# Shaping a minibinder against the loops of a ferredoxin domain

A phenylalanine sits in a cysteine-bearing loop of our target, a 2Fe-2S ferredoxin-type domain-containing protein from Gammaproteobacteria. The loops around it mix greasy and charged side chains.

Target sequence: MSSNEKFVRIDVVDVGAIHAPSDKTILSALEAADVHIHYHCREGFCGACRSKLIEGEVEYTTDPLAFIDDDEILPCCCVAKCPLTIKVPL

The starting design, a helical minibinder of 65 residues: PGLSKEEIIEENKDVYYEYSLESIARRLGLSVEEVERRVEEKMEEFVDRGLPEAIIENAEYIRNR

The predicted pose of the binder on its target:
Amino acid sequence: MSSNEKFVRIDVVDVGAIHAPSDKTILSALEAADVHIHYHCREGFCGACRSKLIEGEVEYTTDPLAFIDDDEILPCCCVAKCPLTIKVPL
Amino acid sequence: PGLSKEEIIEENKDVYYEYSLESIARRLGLSVEEVERRVEEKMEEFVDRGLPEAIIENAEYIRNR
Repeated sequence: MSSNEKFVRIDVVDVGAIHAPSDKTILSALEAADVHIHYHCREGFCGACRSKLIEGEVEYTTDPLAFIDDDEILPCCCVAKCPLTIKVPL
Repeated sequence: PGLSKEEIIEENKDVYYEYSLESIARRLGLSVEEVERRVEEKMEEFVDRGLPEAIIENAEYIRNR
């Protein structure tokens, strides 16, 4: 009954589109789609996964301590609330 | 030989203090002092876990901004 999982479309600039479960981190969804993303901590501290949020909204599952500019997100500690367009560092 | 835990933390924490703590504190709704305390605690934690790269990567990003 509760197995219906909502997916959110994420357009990754210069890579393509993926579909992320709404209850999994964006980093987890990127890895599942074999999209390369750099990280060390997965806890919002190191900032290696730092990506640009071009369109859409995210919700953080933890309070990140890494420095984040206004147009940036940490995929390792947030989920997509709506369809997104992001640019991951290469 | 490689850097000690204290050396890694000491070499990188000044970047956090001078450039980013106020921004992070405003984002989280915490005092700068509280953010400083949490950052230092996490730095020690990551070094103990064998992940000094987590400290170095963020500090390097801040330095280049």

Each step makes substitutions in the running best, always on the binder side. Every structure and every effect on binding here comes from a computational prediction, and none is measured.

## The cysteine loop and its neighbours

Step 1 puts leucine in place of Phe46, which lies against target Cys41 and Phe45, and glutamate in place of Asn58, which hydrogen-bonds to target Arg50 and the Cys46 backbone. Predicted binding shows no real change, so the starting design stays. Glu58 forms a salt bridge with target Arg50 but loses the Cys46 bond, and Leu46 no longer reaches target Cys41. Gains and losses may cancel.

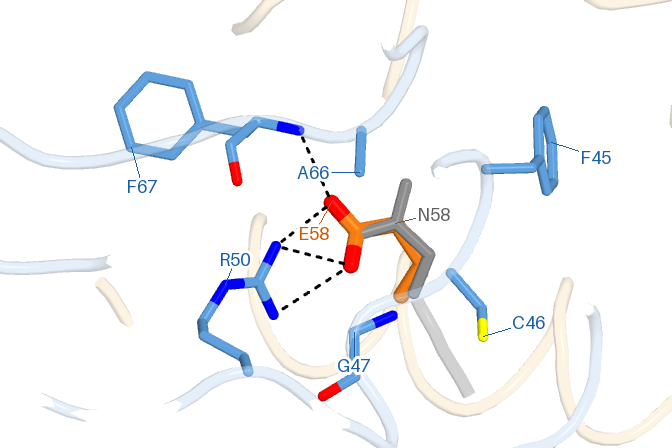
Glutamate in place of Asn58 near target Cys46, Arg50 and Phe67, with the old side chain gray, the new one orange and target residues blue. Each close-up shows one of several predicted models, with close polar atoms joined by dashes; the discussion ignores those that don't recur across predictions.

Step 2 brings serine in place of Gly2, which has no lasting target contact, and isoleucine in place of Glu57, a fourth-helix residue hydrogen-bonded to target His40. With these in the binder, predicted affinity rises, giving a new running best. Ile57 rests against target His40, Cys46 and Ala48, a patch that probably suits a nonpolar group better than a charge.

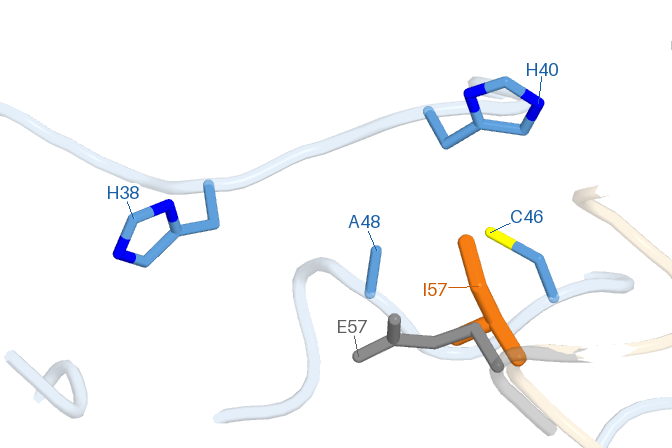
Isoleucine in place of Glu57, beside target His40, Cys46 and Ala48.

Step 3 puts glutamate in place of Ile55, which grazes target Phe45, and leucine in place of both Asn58 and Tyr61, the hydrogen-bond partners of target Arg50 and Glu72 respectively. So modified, the binder falls sharply in predicted affinity and is set aside. It cannot be placed reliably on the target, perhaps because leucine side chains cannot supply those bonds.

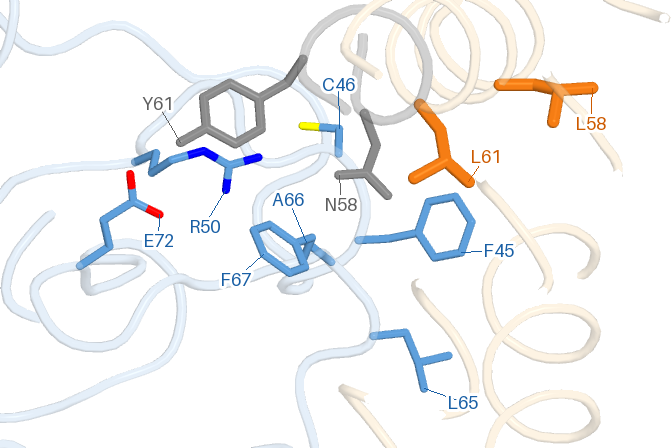
Leucine in place of Asn58 and Tyr61, laid onto the earlier design's pose near target Arg50, Phe67 and Glu72.

Step 4 tries glutamate in place of Ser23, which brushes target Phe67, and tyrosine in place of Phe46, which meets target Cys41, Glu43 and Phe45 from the third helix. The predicted verdict is essentially no change, and neither is kept. Tyr46 gains a hydrogen bond to target Glu43, while Glu23 leans on target Phe67 but approaches the negative Asp70, a possible offsetting cost.

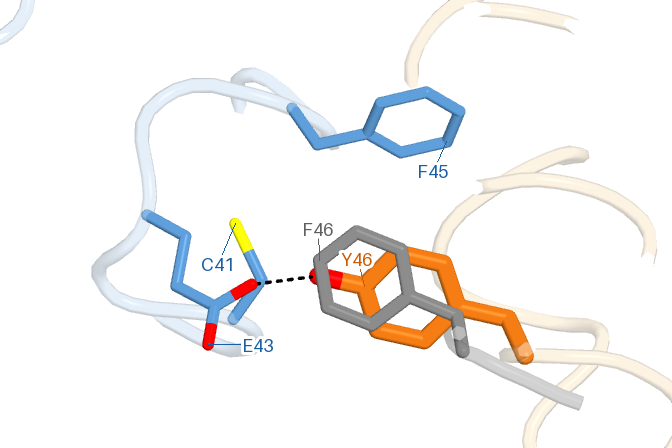
Tyrosine in place of Phe46, with target Cys41, Glu43 and Phe45.

## From target His40 across to Phe67

Step 5 sets tryptophan in place of Arg27, which touches target Ile68, and leucine in place of Ala54, which skims target His40, Cys41, Phe45 and Cys46. The pair is unfavorable for predicted binding and is dropped. No dependable complex emerges, though leucine may be too bulky so close to the cysteine loop.

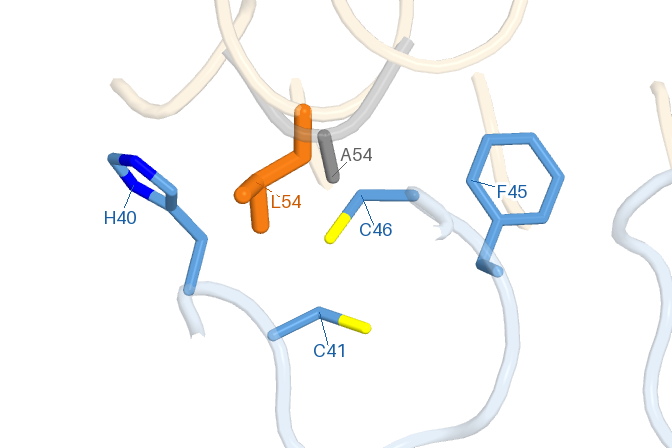
Leucine in place of Ala54, facing target His40, Cys41, Phe45 and Cys46.

Step 6 puts alanine in place of Ser23 and Arg38, and leucine in place of Tyr61. Ser23 just reaches target Phe67, Arg38 pairs with target Asp63, and Tyr61 spans target Arg50, Phe67 and Glu72. With these introduced, predicted affinity falls and the running best stands. The binding geometry is uncertain, but losing a salt bridge and an aromatic ring could each hurt.

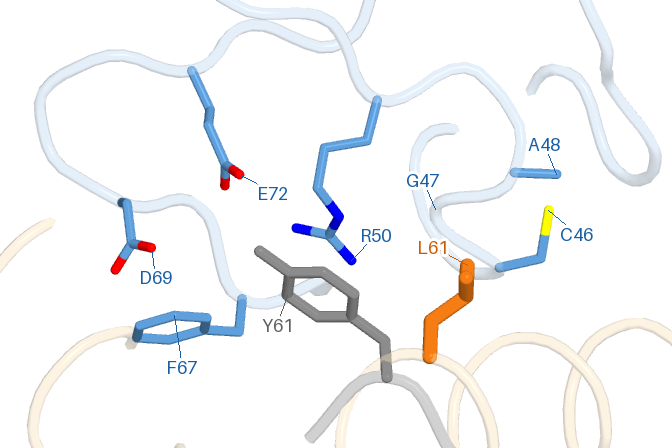
Leucine in place of Tyr61, near target Arg50, Phe67 and Glu72.

Step 7 uses alanine in place of Ile57, which covers target His40, Cys46 and Ala48, and glutamine in place of Asn58, the partner of target Cys46 and Arg50. The computed change in binding is negligible, and the running best stays. Gln58 preserves the asparagine's bonds, while Ala57 makes only glancing contact, suggesting that isoleucine's bulk is not essential.

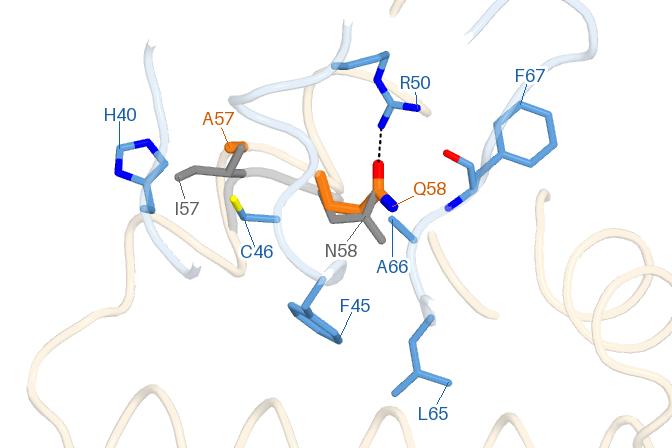
Glutamine in place of Asn58 and alanine in place of Ile57, with target His40, Cys46 and Arg50.

Step 8 combines tyrosine in place of Phe46, against target Cys41, Glu43 and Phe45, with aspartate in place of Leu51, a loop residue that hardly reaches target His40. When these go in, predicted affinity rises, and both carry forward. Tyr46 hydrogen-bonds to target Glu43, and Asp51 to target His40. Since the tyrosine brings no net gain in step 4, the aspartate's bond is a plausible contributor, though it is not tested alone.

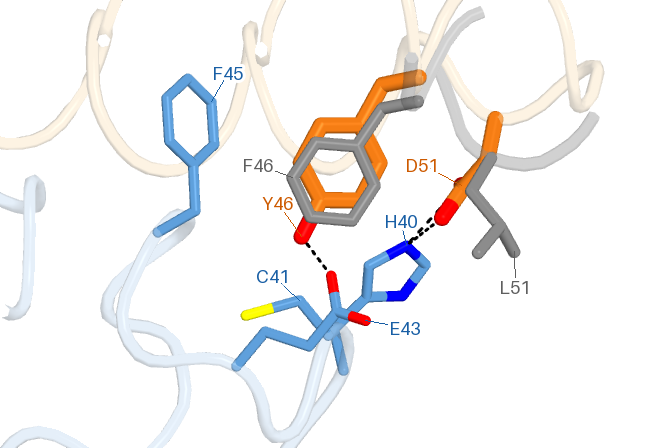
Tyrosine in place of Phe46 and aspartate in place of Leu51, with target His40, Glu43 and Phe45.

Step 9 places serine in place of Pro1, which has no stable target contact, and glutamate in place of Ser23, now resting on target Phe67. The modified binder gains predicted affinity and becomes the running best. Glu23 keeps that contact but again sits near the like charge of target Asp70, and Ser1 stays unengaged. The contacts do not explain the gain.

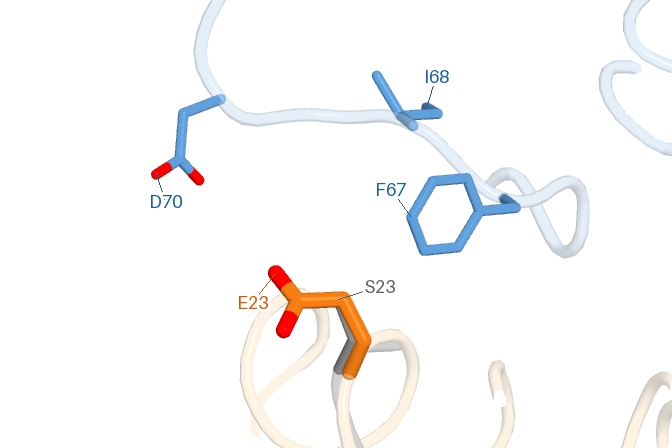
Glutamate in place of Ser23, beside target Phe67, Ile68 and Asp70.

## The charges at target Arg50 and Glu43

Step 10 introduces glutamate in place of both Tyr17, which has no regular target partner, and Asn58, bonded to target Arg50 and the backbones of Cys46 and Phe67. The prediction is a large loss, and the variant is discarded. Without a trustworthy model of the complex, the cause is unclear, especially as Glu58 is tolerated in step 1.

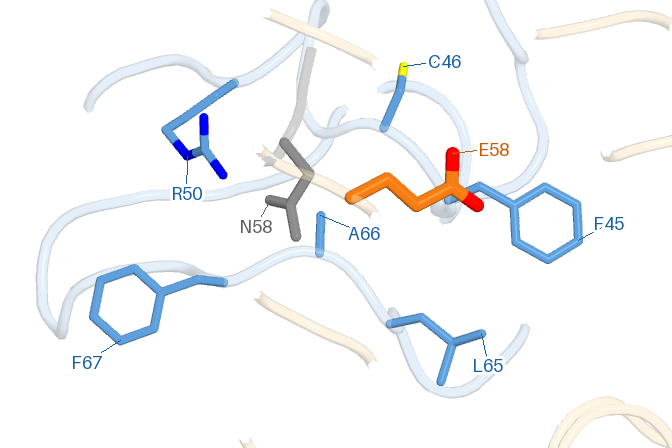
Glutamate in place of Asn58, among target Cys46, Arg50, Ala66 and Phe67.

Step 11 restores phenylalanine in place of Tyr46, which bonds to target Glu43, and glutamate in place of Ile57, which touches target His40, Cys46 and Ala48. The reversal is unfavorable for modelled binding and is not kept. Phe46 lacks the hydroxyl for that bond, and Glu57 reaches only target Ala48. Either loss could be responsible.

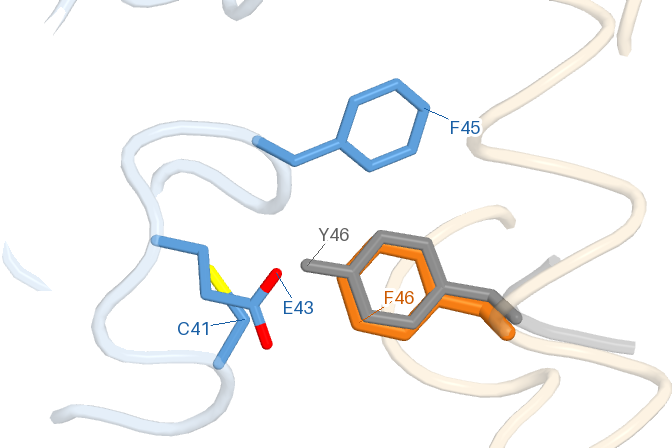
Phenylalanine in place of Tyr46, with target Cys41, Glu43 and Phe45.

Step 12 again has glutamate in place of Ile57 on that patch, now with arginine in place of Tyr61, which lies along target Arg50 and Phe67 and bonds to Glu72. With these introduced, predicted affinity drops steeply, leaving the running best unchanged. Arg61 makes salt bridges to target Asp69 and Glu72, but brings positive charge beside target Arg50, which loses its bond to binder Asn58. That repulsion probably compounds the poorer fit of Glu57.

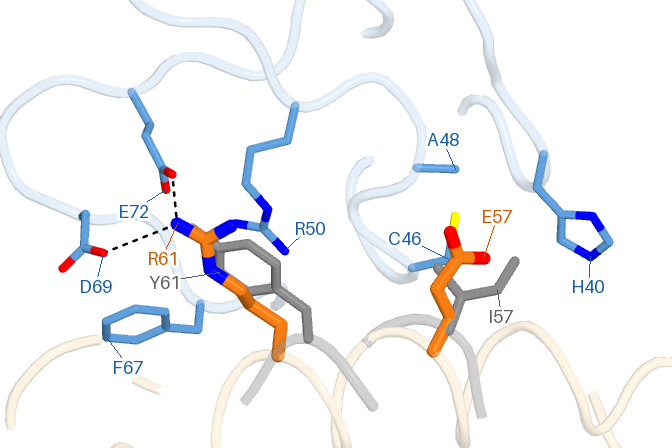
Arginine in place of Tyr61 and glutamate in place of Ile57, with target Ala48, Arg50, Asp69 and Glu72.

Step 13 puts valine in place of Arg49 and histidine in place of Arg65, which form salt bridges with target Glu43 and Asp69 respectively. The computed change in binding is a large decrease, so both arginines stay. The variant has no convincing docked arrangement. These acidic target residues likely favor long, positive partners, and histidine is shorter and mostly neutral.

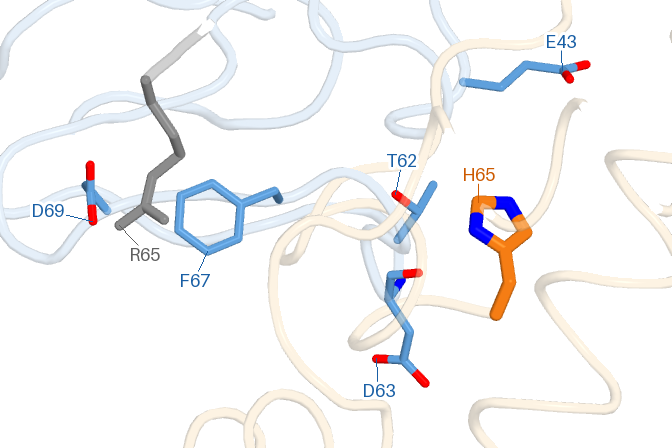
Histidine in place of Arg65, laid onto the earlier design's pose near target Phe67 and Asp69.

Step 14 brings methionine in place of Leu3 and glutamate in place of Asp14 and Asn58. Of the old residues, only Asn58 consistently engages the target, at Cys46, Arg50, Ala66 and Phe67. When these go in, predicted affinity rises, and all three are kept. Glu58 turns the hydrogen bond with target Arg50 into a salt bridge while holding the Phe67 backbone. Charge pairing may help, but steps 1 and 10 suggest that any benefit depends on the rest of the binder.

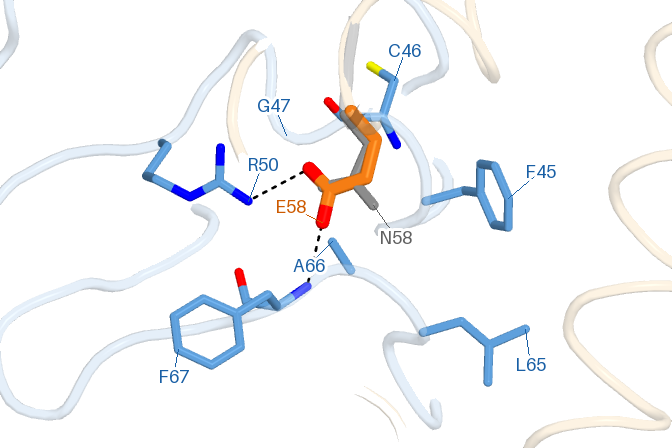
Glutamate in place of Asn58, with target Cys46, Gly47, Arg50 and Phe67.

## Around target Phe45 and Phe67

Step 15 sets isoleucine in place of Ala25, which has no persistent target contact, and aspartate in place of Ala54, at the edge of target His40, Cys41, Phe45 and Cys46. So altered, the binder loses a great deal of predicted affinity and is rejected. Its placement is unresolved, but together with step 5 this hints that position 54 has little room for bulk or charge.

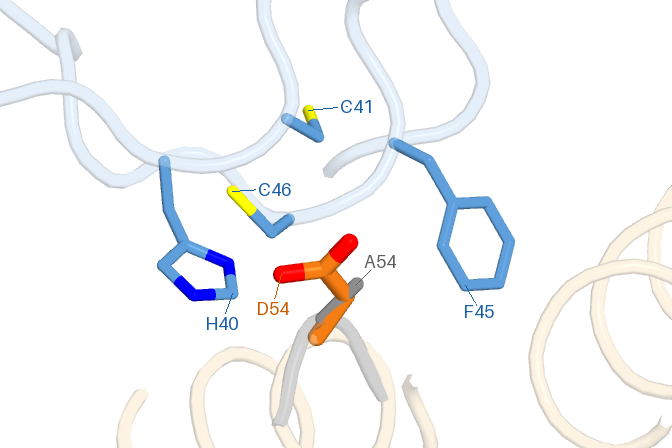
Aspartate in place of Ala54, facing target His40, Cys41, Phe45 and Cys46.

Step 16 puts isoleucine in place of Val39, glutamate in place of Asp51 and isoleucine in place of Glu58. Val39 touches target Phe45 and Leu65, Asp51 bonds to target His40, and Glu58 pairs with target Arg50. The predicted verdict is a heavy loss, and none is retained. Ile58 finds nonpolar contacts but cannot make the salt bridge, Glu51 loses the histidine bond, and Ile39 leaves target Phe45. Binder Arg38 also parts from target Asp63, so lost polar pairing is a likely cause.

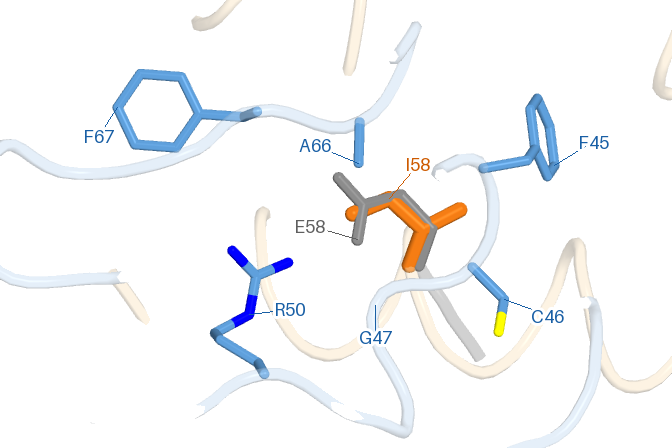
Isoleucine in place of Glu58, near target Phe45, Cys46, Arg50 and Ala66.

Step 17 tries alanine in place of Ser20, which lightly touches target Phe67, and threonine in place of Ala59, which has no settled target contact. The pair is favorable for predicted binding and joins the running best. Contacts are essentially unchanged and offer no explanation.

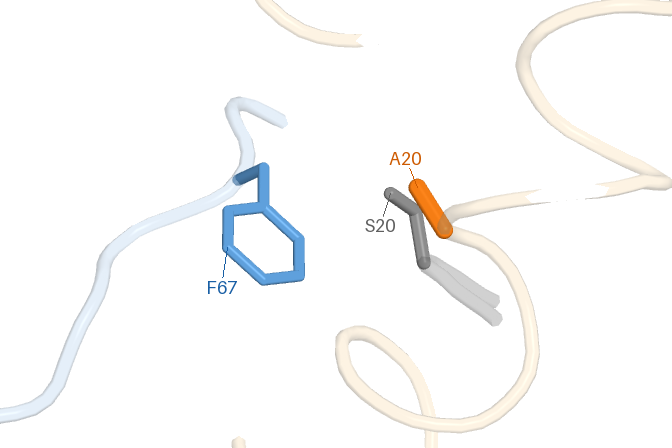
Alanine in place of Ser20, beside target Phe67.

Step 18 puts glutamate in place of Tyr17 and glycine in place of Tyr19, first-helix residues without sustained target contact. With these introduced, predicted affinity rises, and both are kept. Neither new residue engages the target, but binder Ile24 now reaches target Ala66, and Glu58 gains a backbone hydrogen bond with target Cys46. The effect is probably indirect and dependent on context, since Glu17 and Glu58 fare badly together in step 10.

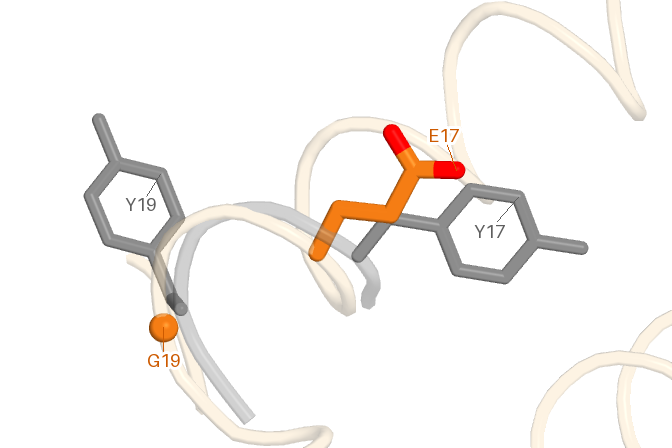
Glutamate in place of Tyr17 and glycine in place of Tyr19, with no target residue close enough to draw.

## The whole interface

The design from step 18 is the overall best, with far stronger predicted binding than the start and a confidently modelled interface.

Its sequence: SSMSKEEIIEENKEVYEEGALEEIARRLGLSVEEVERRVEEKMEEYVDRGDPEAIIIETEYIRNR

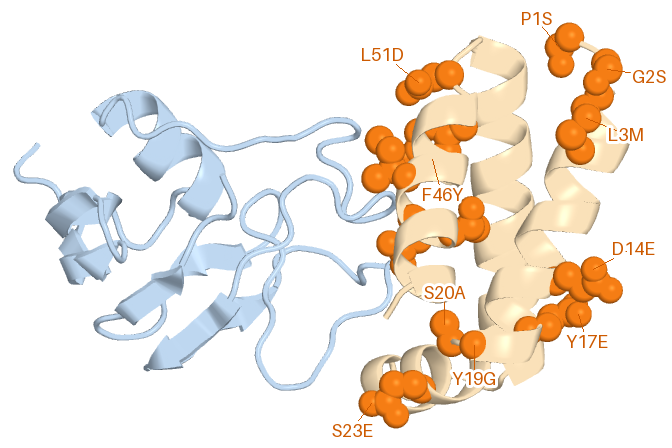
The final complex, with the target pale blue, the binder pale orange and side chains that differ from the start as orange spheres.

Because substitutions arrive in groups, preferences at single positions remain inferences. The predictions favor nonpolar cover for the target's loops: binder Ile24 and Val39 against target Leu65, and an uncharged residue such as Ile57 over target Cys46 and Ala48. Tyrosines offer both a ring and a hydrogen bond, with binder Tyr46 meeting target Phe45 and Glu43, and binder Tyr61 meeting target Arg50 and Glu72.

Around these, the predictions favor matched polar partners. Binder Asp51 serves target His40, and position 58 serves target Arg50 through glutamate, asparagine or glutamine. Positive side chains face the target's acids, with binder Arg38 at Asp63 and binder Lys42 and Arg49 at Glu43, while binder Arg65 lies against target Phe67.

The predictions disfavor designs with bulk or charge at binder position 54, glutamate at 57, a purely nonpolar side chain at 58, leucine or arginine in place of Tyr61, or the joint loss of Arg49 and Arg65.